User: How can a binder grip a surface that mixes positive charges, small polar groups and a few hydrophobic side chains? The target is a bacterial HTH arsR-type domain-containing protein.

Target: MEEIKYEEEITDLADLFKIFGDSTRLKILYVLMKKEKNVTEITDDLNMTQSAVSHSLRILKTNKLVSARREGKAVYYSLADDHVKTIIAMGKEHIEED

Starting minibinder: SPEDELLRNVAELLVEFFFDSEGEMPTEAQLAEMFRLLGADSPIFEKFAEEFAKAQSEVKKKVAGLSEEEMVDALFEKLKELFKKFKAKQ

Computed backbone of the complex, before any changes:
Amino acid sequence: MEEIKYEEEITDLADLFKIFGDSTRLKILYVLMKKEKNVTEITDDLNMTQSAVSHSLRILKTNKLVSARREGKAVYYSLADDHVKTIIAMGKEHIEED
Amino acid sequence: SPEDELLRNVAELLVEFFFDSEGEMPTEAQLAEMFRLLGADSPIFEKFAEEFAKAQSEVKKKVAGLSEEEMVDALFEKLKELFKKFKAKQ
Repeated sequence: MEEIKYEEEITDLADLFKIFGDSTRLKILYVLMKKEKNVTEITDDLNMTQSAVSHSLRILKTNKLVSARREGKAVYYSLADDHVKTIIAMGKEHIEED
Repeated sequence: SPEDELLRNVAELLVEFFFDSEGEMPTEAQLAEMFRLLGADSPIFEKFAEEFAKAQSEVKKKVAGLSEEEMVDALFEKLKELFKKFKAKQ
């Protein structure tokens, strides 16, 4: 029982880090750290195609790293919670250590 | 099936794109890119994207007023129908 829970936890954590381990998805998360944005703003910020941004946002939303809300016809994306910000900030701090 | 799994993933991405673009359907080039992003990087899917683009207004009408989940299901069935017809002509 405890061994099964441990293996599941390790697998889930590994899967989470795989979602973070894509440069396109990280770029999207990074621009959302400042404020929520719609897809046009994200594509303009990153100079990416809308298909690529929508694809990455679907993956991020499915994995609960971003949230979407609707305001009229527009859809705005934000980081799902402060844990996402913290993970990115800790990774950035680690790579900047001298 | 691998084909059904691909077409369902395309339907899901189409719905995401639809809401992200405030109700616009993708161009042929954007559709072809969606297939490539999902790992379907062969000429048959490039040609199918071209054929699907011709059905855009019909598809847009069929999904109007549906919930997001209903849109995915409707688009998946429509993609299966169109891909079957497309393959029969190749």

Advisor: Burying polar groups costs them their water, so a binder has to offer partners as well as a matching shape. This 90-residue design sets helices 1 and 2 against the target helix bearing S51, S54, H55, R58 and K61, with target V39 and Y77 nearby. All structures and binding outcomes here are computed predictions, not measurements.

User: What does the replacement D20Y, in helix 1, do in the first round?

Advisor: It comes out far behind in the prediction. Binder D20 rests against target V39 and Y77 and hydrogen bonds to S54 and Y77. The tyrosine variant has no reliable placement, perhaps because it gives up those bonds without a fitting substitute. The start remains the working design.

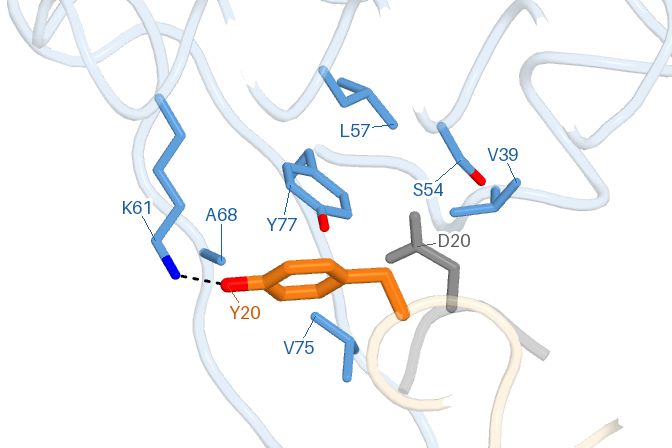
D20Y is shown with the old side chain gray, the new one orange and target residues, including V39, S54 and Y77, blue. The close-ups each come from a single predicted structure, whose polar contacts are dashed; only those that persist from model to model count as bonds in the text.

User: What about Q30L, in helix 2?

Advisor: This also falls far behind. Binder Q30 has a backbone-mediated hydrogen bond with target S51, while the leucine variant cannot be docked with confidence. A nonpolar side chain may suit this polar spot poorly.

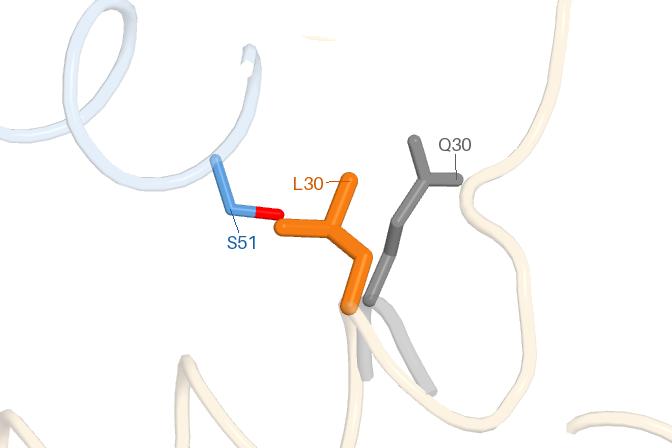
Q30L is overlaid on the earlier pose beside target S51.

User: And Q30E?

Advisor: Glutamate comes out far ahead in the prediction and enters the working design. The backbone hydrogen bond with target S51 is unchanged, so the contacts do not explain the gain.

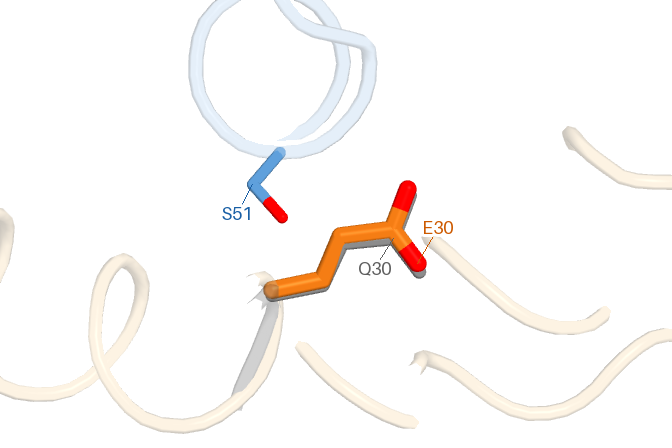
Q30E appears next to target S51.

User: How does E30Y compare?

Advisor: It lands far behind. Where glutamate has its bond with target S51, tyrosine leaves no dependable complex to inspect. The ring may be hard to accommodate here.

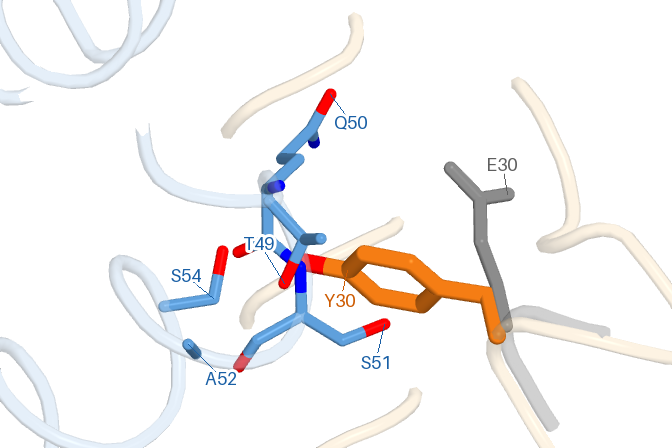
E30Y is superimposed on the earlier pose near target T49, Q50 and S51.

User: What happens with L13D, in helix 1?

Advisor: The prediction puts it ahead, and it is carried forward. Leucine lies against target S54 and H55. Aspartate keeps touching H55, hydrogen bonds to it and forms a salt bridge with target R58, plausibly a better match for these polar neighbours. Contacts with target S51 shift too: binder E30 trades its backbone bond for packing, E33 trades packing for a hydrogen bond, M34 gains contact and L37 loses it.

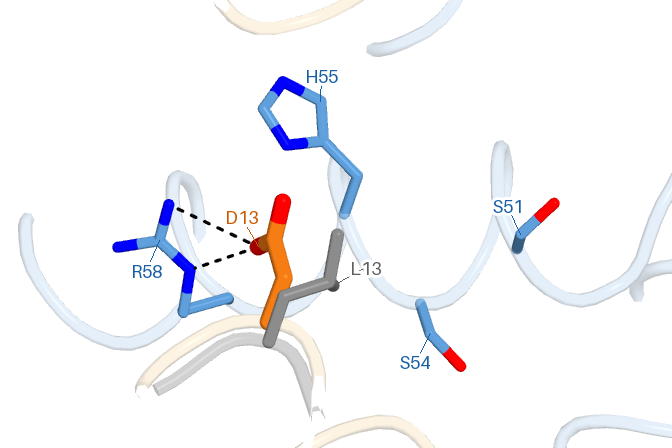
L13D is drawn with target S54, H55 and R58.

User: And F17L, a turn along that helix?

Advisor: It comes out behind. Binder F17 touches target Q50 and S51. Leucine keeps both and adds target S54, while binder S21 gains a hydrogen bond to Q50. These added contacts leave the setback unexplained.

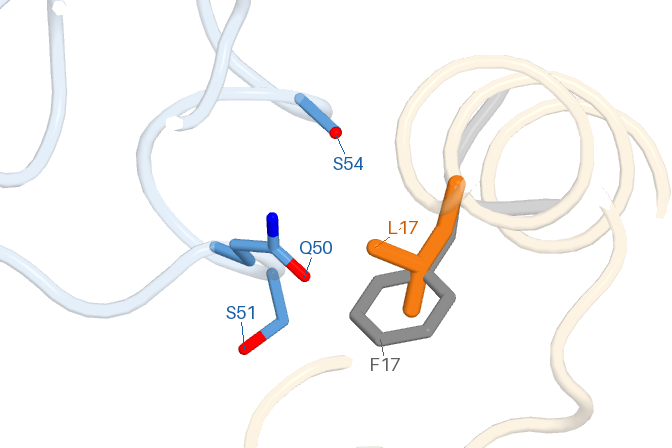
F17L sits beside target Q50, S51 and S54.

User: What does F17E do?

Advisor: This one trails far behind. Glutamate touches and hydrogen bonds to target S51 but gives up Q50. Binder E30 and M34 also lose their packing against S51, and E33 its bond there, suggesting that the new interaction comes at helix 2's expense.

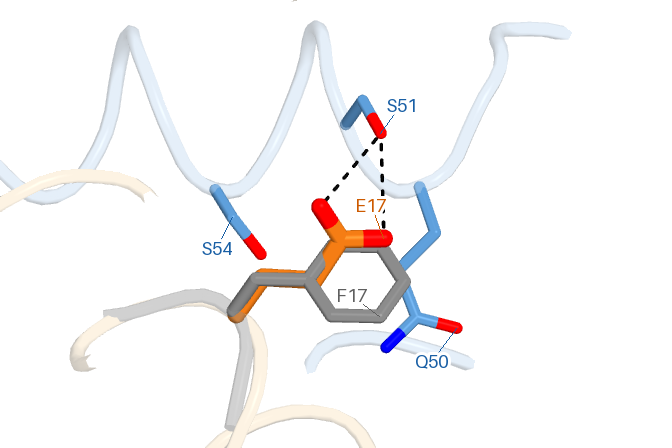
F17E is shown with target Q50, S51 and S54.

User: How does E16W, also in helix 1, fare?

Advisor: Tryptophan ends up behind in the prediction. Binder E16 lies against target S54 and R58, pairs with K61's charge and hydrogen bonds to Y77. The ring touches target L57, R58 and K61, but that packing apparently cannot repay the lost polar links.

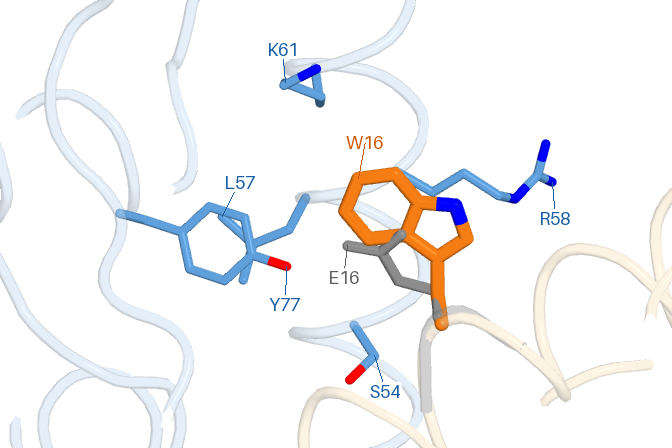
E16W appears among target L57, R58, K61 and Y77.

User: What if D13E lengthens that acid?

Advisor: It comes out behind. Both acids engage target H55 and R58 in the same ways, but packing disappears elsewhere: binder E12 with target R58, binder E16 with target S54, and binder M34 with target S51. The extra methylene may nudge the helices out of position.

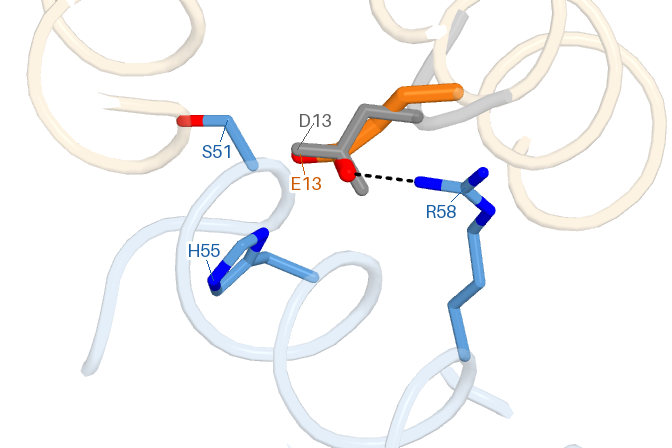
D13E is drawn beside target S51, H55 and R58.

User: What about D20W?

Advisor: It comes out ahead and joins the working design. Tryptophan retains aspartate's contacts with target V39 and Y77 and a hydrogen bond to S54, drops the bond to Y77, and adds packing against Q50, S54 and V75. The indole seems to combine broad coverage and hydrogen bonding in a geometry that tyrosine cannot match.

Elsewhere, binder N9 gains a hydrogen bond to target R58, and binder F19 gains contact with target A68 and a backbone bond with R70. Binder E16 loses its packing on target S54, and binder F17 on target Q50 and S51.

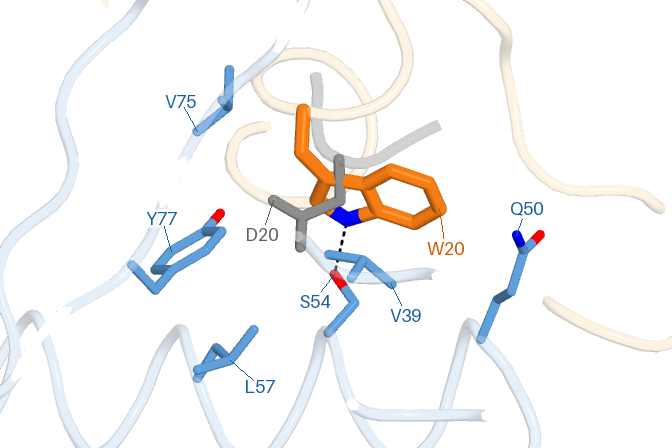
D20W is shown among target V39, Q50, S54, V75 and Y77.

User: With W20 in place, how does D13T do?

Advisor: It drops far behind, with no trustworthy binding arrangement predicted. Threonine can hydrogen bond, but lacks the charge for aspartate's salt bridge to target R58, a likely cost.

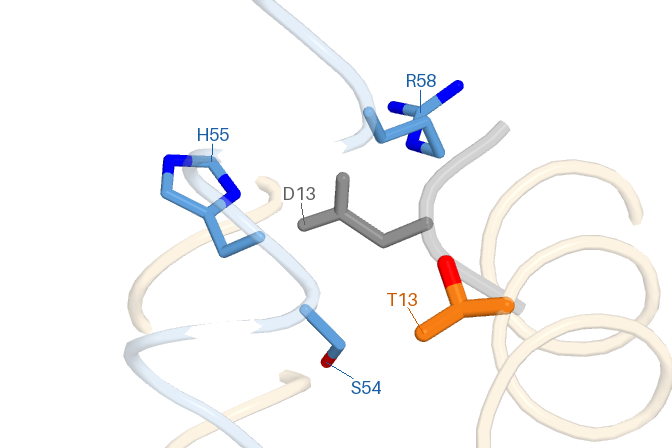
D13T appears with target S54, H55 and R58.

User: And reversing the charge with D13K?

Advisor: Lysine is far behind too, and its placement is uncertain. A positive charge where aspartate pairs with target R58 would be expected to turn attraction into repulsion.

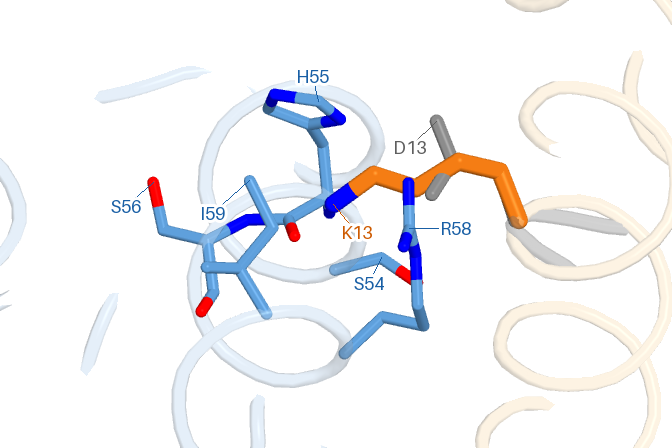
D13K is overlaid on the earlier pose near target H55 and R58.

User: What does D13Y give?

Advisor: The prediction places it far behind, without a credible complex. A large neutral ring probably cannot reproduce the short acid's links to target H55 and R58.

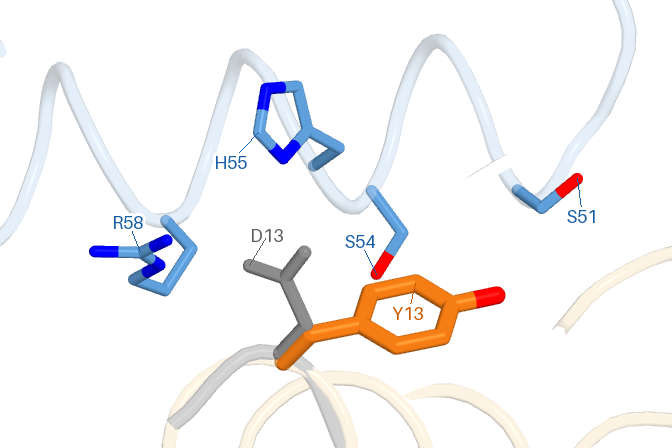
D13Y is superimposed on the earlier pose by target S54, H55 and R58.

User: What if D13L restores the starting residue?

Advisor: That comes out far behind as well. Leucine cannot make aspartate's polar bonds to target H55 and R58, and no reliable pose emerges. Since earlier designs dock with leucine, the working design may now depend more on those bonds.

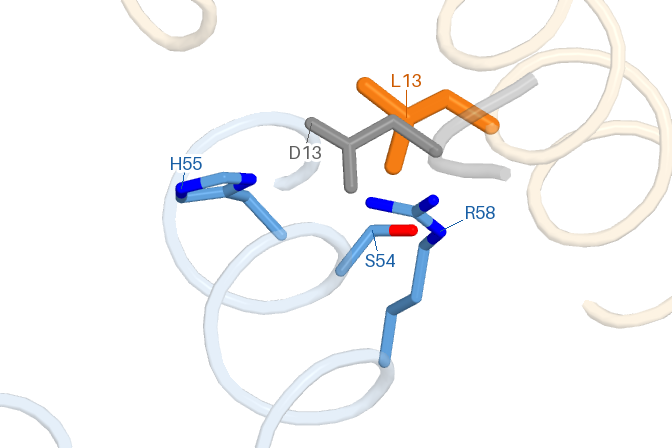
D13L is drawn with target S54, H55 and R58.

User: Back in helix 2, how does E30K fare?

Advisor: It falls far behind. Binder E30 rests against target S51, whereas the lysine variant cannot be placed reliably. Added positive charge may be unwelcome near this basic site, though E30 has no salt bridge to lose.

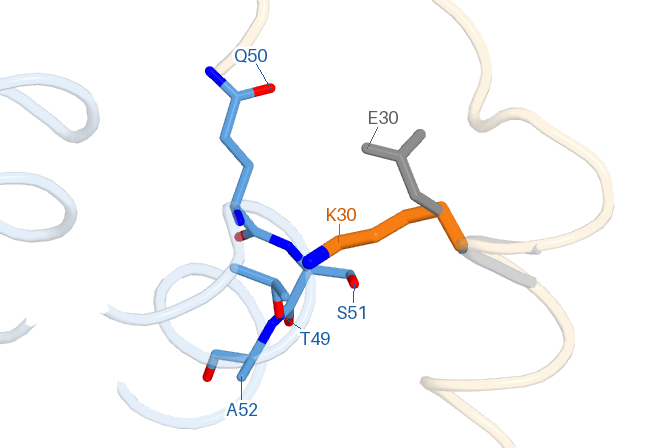
E30K is overlaid on the earlier pose near target T49, Q50 and S51.

User: And the reversion E30Q?

Advisor: It comes out about level, so E30 stays. Both side chains touch target S51. Glutamate's large earlier advantage therefore seems to depend on the surrounding design, which has since acquired D13 and W20.

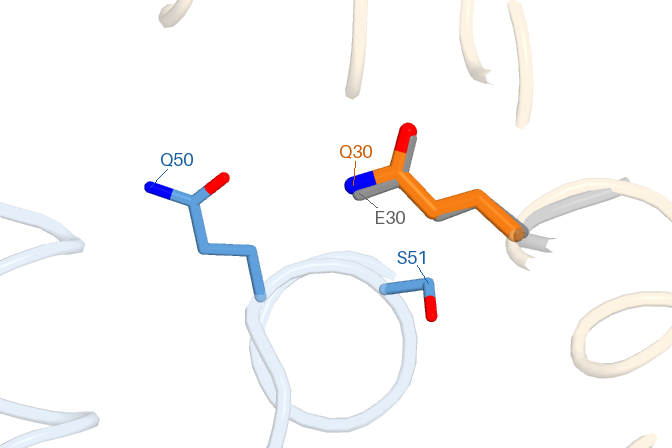
E30Q sits beside target Q50 and S51.

User: How does F17L behave alongside W20?

Advisor: This time it lands far behind. Binder F17 now only grazes target S51 and S54, yet leucine leaves the docking uncertain. Direct contacts do not account for that; the ring might instead support the binder's own shape.

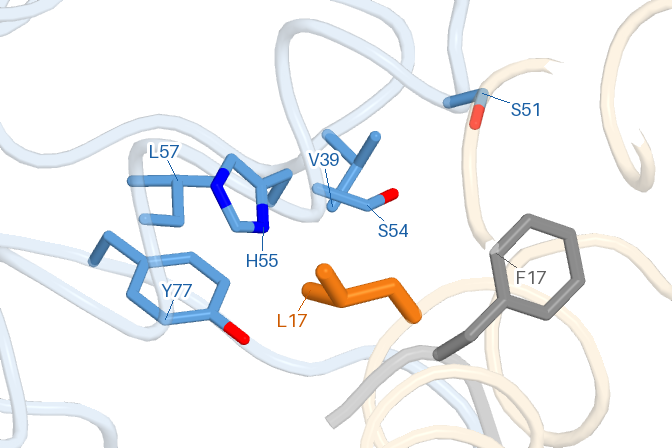
F17L is shown with target S51, S54 and H55.

User: What does E16G do?

Advisor: Glycine comes out far behind in the prediction, with no dependable pose. It removes a side chain that lies against target R58, K61 and Y77, bridging to K61's charge and hydrogen bonding to Y77. Its flexibility may also loosen helix 1.

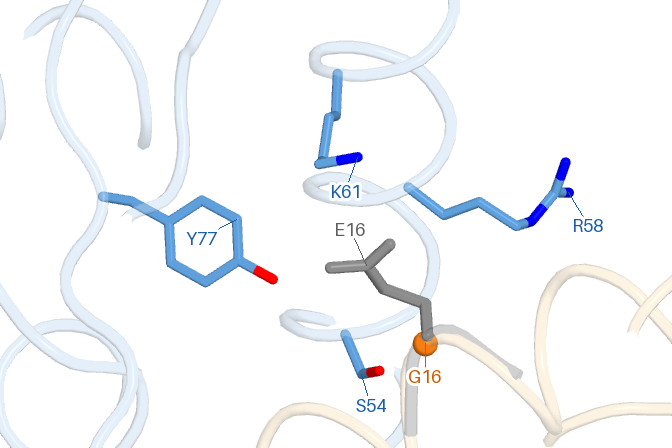
E16G appears with target R58, K61 and Y77.

User: Which design is best overall?

Advisor: The one carrying L13D, D20W and Q30E, which comes out far ahead of the start and has a confidently predicted interface.

Its sequence: SPEDELLRNVAEDLVEFFFWSEGEMPTEAELAEMFRLLGADSPIFEKFAEEFAKAQSEVKKKVAGLSEEEMVDALFEKLKELFKKFKAKQ

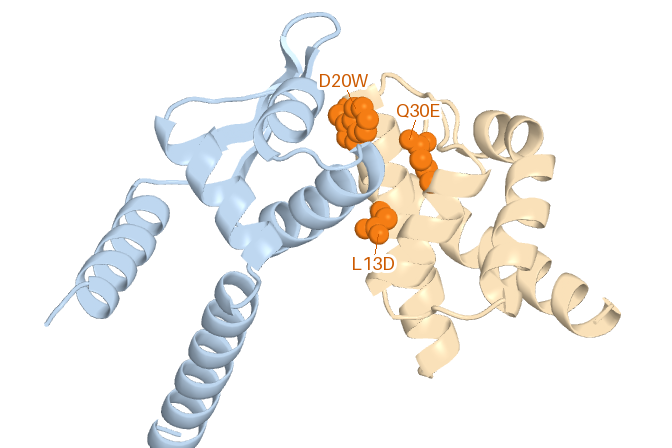
The whole final complex shows the target in pale blue and the binder in pale orange, with the changed side chains D13, W20 and E30 as orange spheres.

User: What does this target want from a binder?

Advisor: The predictions favor an acidic face on helix 1: a short aspartate at 13 for target H55 and R58, and glutamate at 16 for target K61 and Y77. Binder N9 and E12 also engage R58, though neither is varied. At binder position 20 they favor tryptophan, covering target V39, V75 and Y77 while bonding to S54. Phenylalanine is preferred at 17 despite little direct contact.

On helix 2, glutamate or glutamine at 30 suits target S51 in the final setting. Binder E33 hydrogen bonds to target T49 and S51, and binder L37 and L38 lie against target H55, all untested by replacement.

The predictions argue against longer, neutral or positive residues at 13, tryptophan or glycine at 16, leucine or glutamate at 17, tyrosine at 20, and leucine, tyrosine or lysine at 30.